Sequence variants of a minibinder against bacterial S23 ribosomal protein

The target was the bacterial S23 ribosomal protein: MEANSYESLDVWKRACALSVALFECTQTCKDRSFRDQLVRSGLSVPSNIAEGYERDSSRERVQFLKVAKGSCGELRTQLMIGVRAKLLPETPARAYLKEATELSKMLHGLLEHYRKQS

The starting binder was: LKISDDTAARFARWTVRELERRLRRRRRNGDDDGDGQAELAAARQRLRILEIFYAAYGNPAFLPGIAYARSLL

Predicted structure:
């Protein structure tokens, strides 16, 4: 098993850490549907990075990385809603919003790298 | 990466409940079309998530959930 191609990527490691942080942050959230949707969006980021790097094709890898980046955008929107609706503790949610933005920038850089190669 | 045993166990349990919810939806929708197939794929993705996070953290608290999820699929 080639476990090291994505496991050494900072973007993947940080996406995993963010997913756990979101799960912990929402354990007391009163709105179960909002919590579940937020956690699902967070999990989509590391999952799609992993799927992309398990493919043999760069074209397929790019497709999965695009989905991961889109999930970062969805996550950012859900975090903003959670803060404004007072469903999330504000200080940690704003830190997670910043992290999701950084992950999106890192994914953008990877996608630009692969586009220049093809 | 580090994760407490309690957090890993609770995260795994939550993920398994999501998997079970998808399988229940598949049974209600029937196996005959894209809705049932999409629910099965979503359930399999939940097992994949548990495997990915076990690889990330190495915490044995993920293992019972992985074994159970495999038994359902």
């Amino acid at each position: 098993m080639e476990a090291n191609s994505y496991e050494s990527l900072d973007v993947w490691k940080r996406a995993c850490a963010l997913s756990v942080a979101l799960f912990e942050c929402t354990q007391t959230c009163k709105d179960r549907s909002f919590r579940d949707q937020l956690v699902r969006s967070g999990l989509s980021v590391p999952s799609n990075i992993a799927e992309g790097y398990e493919r043999d094709s760069s074209r397929e890898r790019v497709q999965f990385l695009k989905v991961a980046k889109g999930s970062c955008g969805e996550l950012r929107t859900q975090l903003m809603i959670g803060v404004r609706a007072k469903l999330l503790p504000e200080t940690p949610a704003r830190a997670y919003l910043k992290e999701a933005t950084e992950l999106s920038k890192m994914l953008h850089g990877l996608l630009e790298h692969y586009r220049k190669q093809s | 990466l580090k994760i407490s045993d309690d957090t890993a166990a609770r995260f795994a349990r939550w993920t398994v409940r999501e998997l079970e919810r998808r399988l229940r939806r598949r049974r209600r929708n029937g196996d005959d079309d894209g809705d049932g197939q999409a629910e099965l794929a979503a359930a399999r993705q939940r097992l994949r998530i548990l495997e990915i996070f076990y690889a990330a953290y190495g915490n044995p608290a993920f293992l019972p959930g992985i074994a159970y999820a495999r038994s359902l699929l």

All structures and binding outcomes described here were computed, and none was measured.

The first round made the replacement F53Y in the binder's second helix, where Phe53 lay against the target's Cys16, Ser19, Val20, Leu43 and Pro46. With F53Y, the binder was predicted to bind less avidly, so the starting design remained the baseline. The variant could not be placed reliably on the target. The added hydroxyl probably cost too much to bury in this largely nonpolar patch.

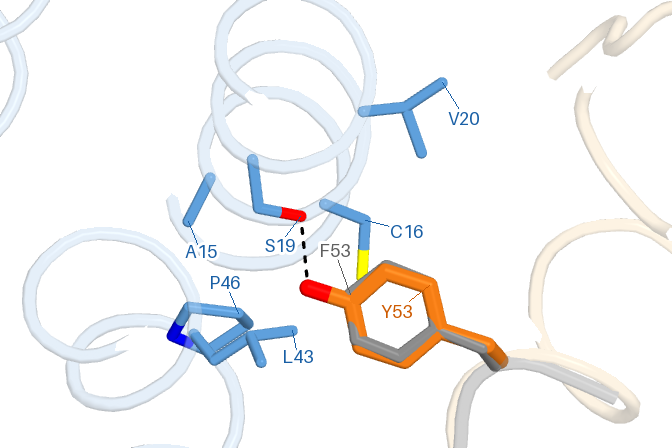
F53Y, with the old side chain in gray, the new one in orange, and target residues including Cys16, Val20 and Leu43 in blue. Here and below, any dashes link polar atoms that lie close in one sampled model; the discussion ignores those that don't recur across predictions.

Next came G34D, at a glycine in the second helix that had no lasting contact with the target. The predicted effect was a probable wash, and the replacement was dropped. Asp34 found no partner either. The binder's Arg48 lost its salt bridge to the target's Glu51, which suggested that this pair contributed little.

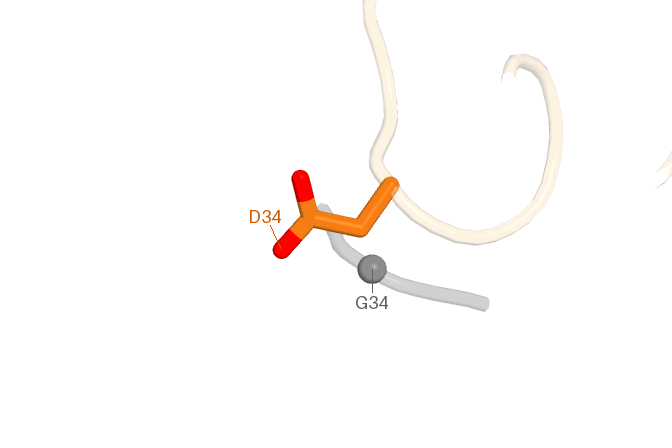
G34D, with no target residue near enough to draw.

The third round tried I52M in the second helix, where Ile52 touched the target's Trp12, Ser47 and Ala50. Put simply, I52M made the modelled binder stick far more tightly, and it entered the baseline. Met52 kept Trp12 and Ser47 and traded Ala50 for Pro46. Elsewhere, the binder's Trp14 gained the target's Arg40, while its Arg48, Phe53 and Ala56 let go of the target's Glu54, Pro46 and Cys16, respectively. A long, flexible side chain presumably fitted between the tryptophan and proline rings better than a branched one.

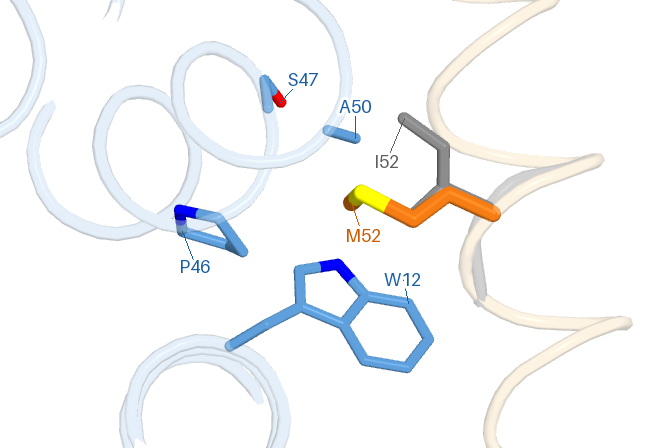
I52M beside the target's Trp12, Pro46, Ser47 and Ala50.

In the binder's first helix, F11S removed a ring that rested on the target's Phe23 and Leu43. Here, predicted binding got much worse, and Phe11 stayed. No dependable bound arrangement emerged, most likely because serine was too small and polar to cover those hydrophobic side chains.

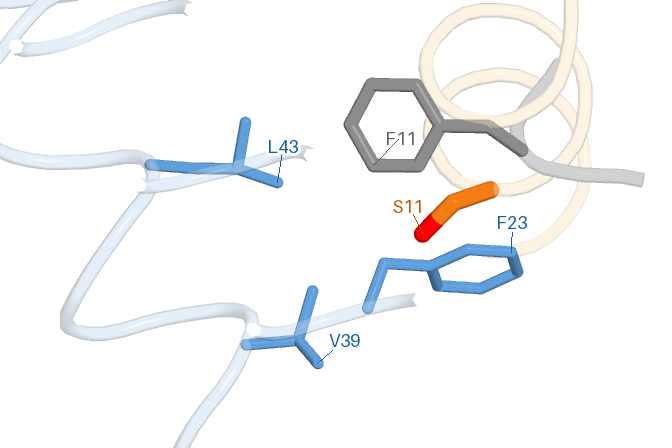
F11S laid onto the baseline's pose, near the target's Phe23, Val39 and Leu43.

F11L then exchanged the same ring for an aliphatic side chain. Compared with the baseline, the binder carrying F11L showed a gain in predicted affinity, and the replacement was carried forward. Leu11 touched the target's Phe23 but no longer Leu43. The position seemed to need nonpolar bulk, aromatic or not, although the contacts did not explain why leucine beat phenylalanine.

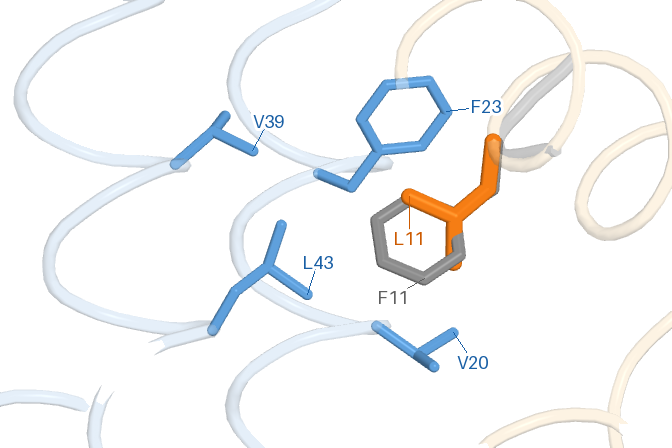
F11L with the target's Val20, Phe23, Val39 and Leu43.

The sixth round combined E18D and F53I. Glu18, in the first helix, formed a salt bridge with the target's Arg40 close to the like-charged Asp36, and Phe53 now rested on the target's Cys16 and Leu43. Adding the pair was expected to make binding far weaker, and neither was kept. Asp18 preserved the bridge, whereas Ile53 only grazed Leu43. That pointed toward the missing ring, but the two effects were not separated.

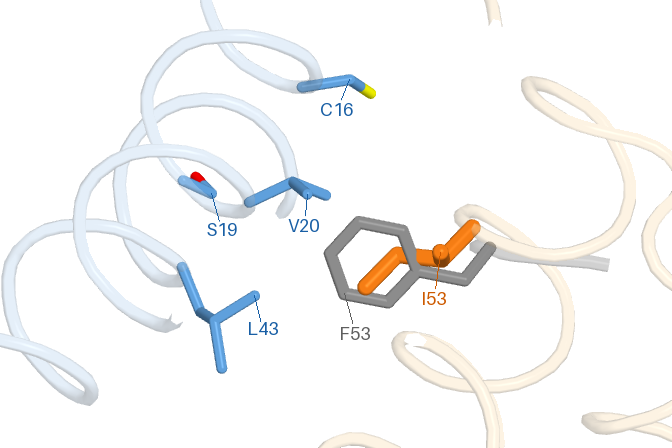
F53I facing the target's Cys16, Ser19, Val20 and Leu43.

R22H and A61R came together, in the binder's first and third helices, and neither original residue had a steady target contact in the baseline. With both, the binder was predicted to bind more avidly, and both joined the baseline. His22 and Arg61 also stayed clear of the target, so the contacts offered no explanation, and neither replacement could be credited alone.

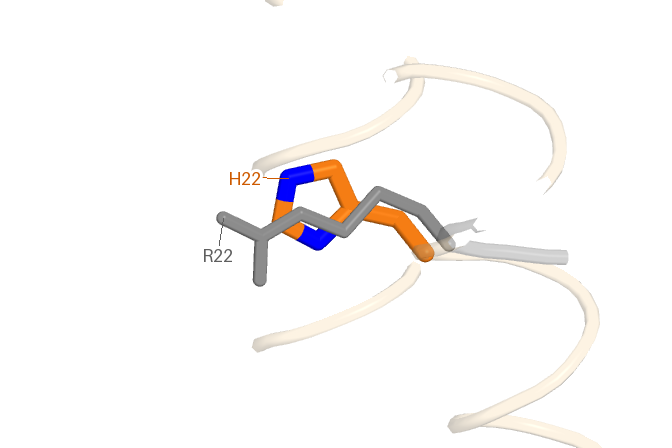
R22H, with no target residue within drawing range.

The eighth round tried T7Y in the first helix, where Thr7 sat against the target's Glu24 and hydrogen-bonded to it. The computed verdict was a probable impairment, and a large one, so Thr7 was retained. The variant had no convincing placement on the target. Tyrosine carries its hydroxyl much farther from the backbone, and the ring may have crowded a site suited to a small hydrogen-bond donor.

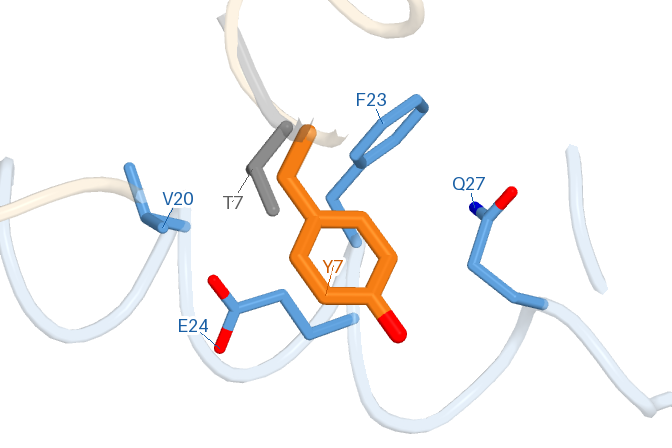
T7Y near the target's Val20, Phe23, Glu24 and Gln27.

One helical turn along, R10V replaced an arginine that leaned on the target's Phe23. In short, R10V made the modelled binder stick far less tightly, and it was set aside. Val10 still touched Phe23, so the contacts did not account for the loss. Arginine's reach, its charge or its greater liking for a helix might have mattered.

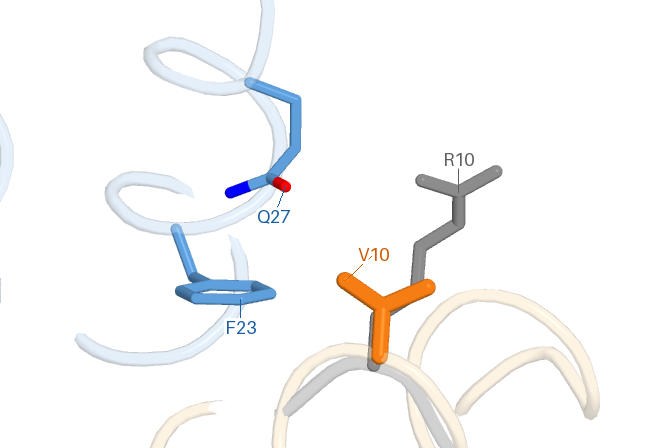
R10V beside the target's Phe23 and Gln27.

M52E put a carboxylate where the binder's Met52 met the target's Trp12, Pro46 and Ser47. With this replacement, predicted binding got much worse, and the baseline stood. The complex could not be modelled with confidence. Glutamate is similar to methionine in length, so the likely cost was stripping water from a charged group against two largely nonpolar rings.

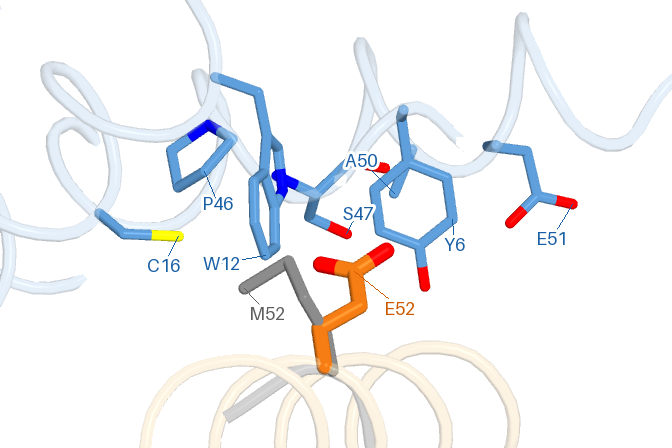
M52E laid onto the baseline's pose, among target residues including Trp12, Pro46, Ser47 and Glu51.

The eleventh round paired T7F with M52S, changing both the hydrogen-bond partner of the target's Glu24 and the methionine on its Trp12, Pro46 and Ser47. Relative to the baseline, this binder showed a large loss of predicted affinity and was not pursued. Its position on the target was uncertain. Phenylalanine could not supply the hydrogen bond and serine offered little packing surface, so either or both could have been responsible.

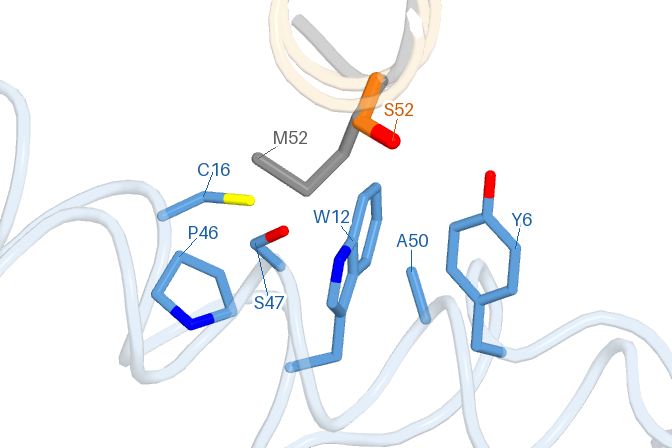
M52S laid onto the baseline's pose, with target residues including Trp12, Pro46 and Ser47.

Q45L changed a glutamine in the second helix that just brushed the target's Ser47 and Asn48. Adding Q45L was expected to weaken binding, and Gln45 stayed. Leu45 made no lasting contact with the target. This polar edge of the site probably suited an amide better than a hydrocarbon, though such light contacts were thin evidence.

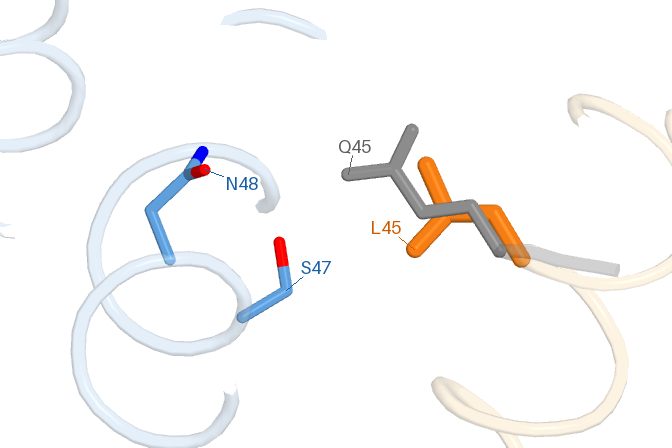
Q45L near the target's Ser47 and Asn48.

Y57R replaced a tyrosine at the end of the second helix that lay on the target's Val20. With Y57R, the binder was predicted to bind less avidly, and the tyrosine was kept. Arg57 found no steady partner. The binder's Phe53 picked up Val20, and its Leu1 moved from the target's Lys13 to Cys16 and Ala17, but these shifts apparently did not make up for the lost ring.

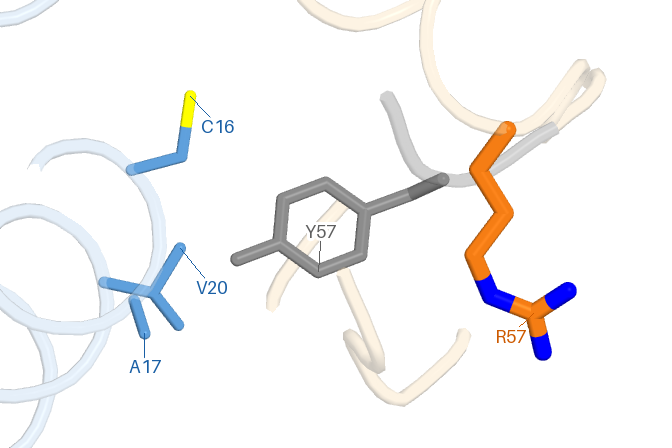
Y57R with the target's Cys16, Ala17 and Val20.

The fourteenth round, E18A, removed the binder carboxylate that paired with the target's Arg40 and lay near its Asp36. The prediction was a probable impairment, leaving the baseline unchanged. Ala18 no longer engaged the target, and the binder's Trp14 also lost touch with Arg40. The salt bridge seemed to outweigh any repulsion from Asp36, perhaps partly by holding Arg40 against the tryptophan.

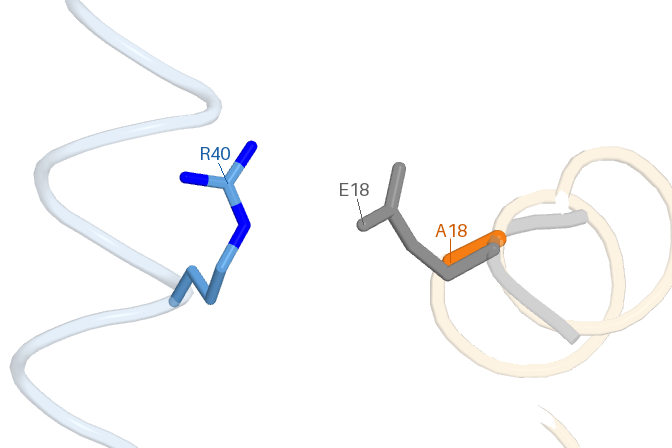
E18A opposite the target's Arg40.

R10V was then combined with M52Q, altering the residue on the target's Phe23 and the one on its Trp12, Pro46 and Ser47. Put simply, the pair made the modelled binder stick far less tightly, and it was discarded. No trustworthy complex resulted. R10V had already caused a large predicted loss alone, so the effect of a polar glutamine at position 52 remained unresolved.

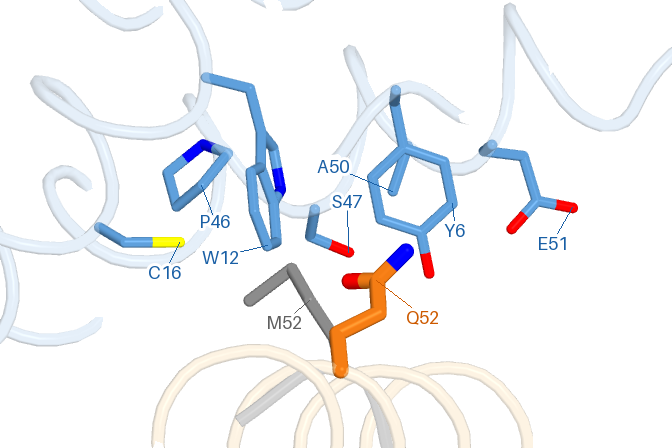
M52Q laid onto the baseline's pose, near target residues including Trp12, Pro46 and Ser47.

The sixteenth round brought I3V and I49Q. Ile3, in the binder's opening loop, touched the target's Val20, and Ile49, in the second helix, touched the target's Leu43 and Ser47. For this pair, predicted binding stayed about where it was, and neither was adopted. Val3 only skimmed Val20, while Gln49 kept Leu43 and hydrogen-bonded to Ser47. The binder's Met52 lost Ser47, its Ala56 regained the target's Cys16, and its Arg46 came near the target's like-charged Arg40. Small gains and losses may have cancelled.

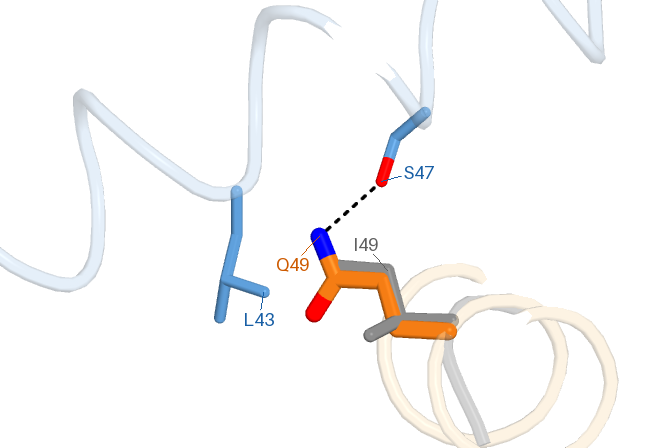
I49Q beside the target's Leu43 and Ser47.

The best design overall carried F11L, R22H, I52M and A61R. Its interface was modelled with confidence, and it was predicted to bind far better than the start. Its sequence was: LKISDDTAARLARWTVRELERHLRRRRRNGDDDGDGQAELAAARQRLRILEMFYAAYGNPRFLPGIAYARSLL

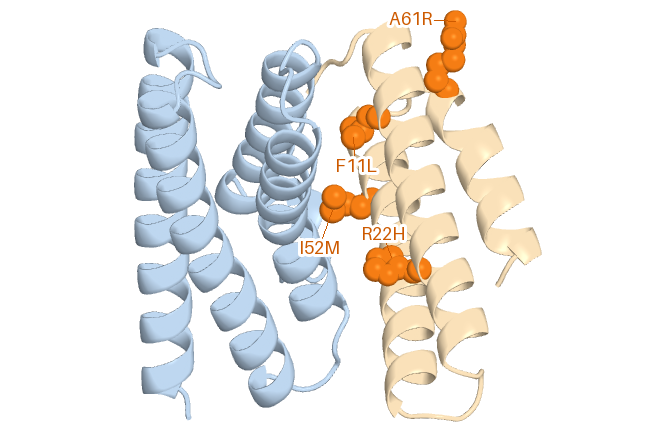
The whole final complex, with the target in pale blue, the binder in pale orange, and the side chains that differ from the start as orange spheres.

Taken together, the predictions favored a binder that laid two helices over the target's nonpolar stretch of Trp12, Val20, Phe23, Leu43 and Pro46. On the binder's second helix, they preferred a flexible, nonpolar methionine at 52, phenylalanine at 53 and tyrosine at 57, with Ile49 and Ala56 packing alongside. On the first, they preferred leucine at 11 and arginine at 10, both against the target's Phe23. The binder's Trp14 made broad contacts and a hydrogen bond to the target's Asp36, but was never varied.

Around that core, the predictions favored a small hydrogen-bond donor at binder position 7 for the target's Glu24, an acid at 18 for its Arg40, and glutamine over leucine at 45. The binder's His22 and Arg61 helped as a pair, for reasons that remained unclear. The predictions disfavored a bulky tyrosine at 7, valine at 10, and added polarity or charge in the core, whether serine at 11, glutamate at 52, a hydroxyl on the ring at 53 or arginine at 57.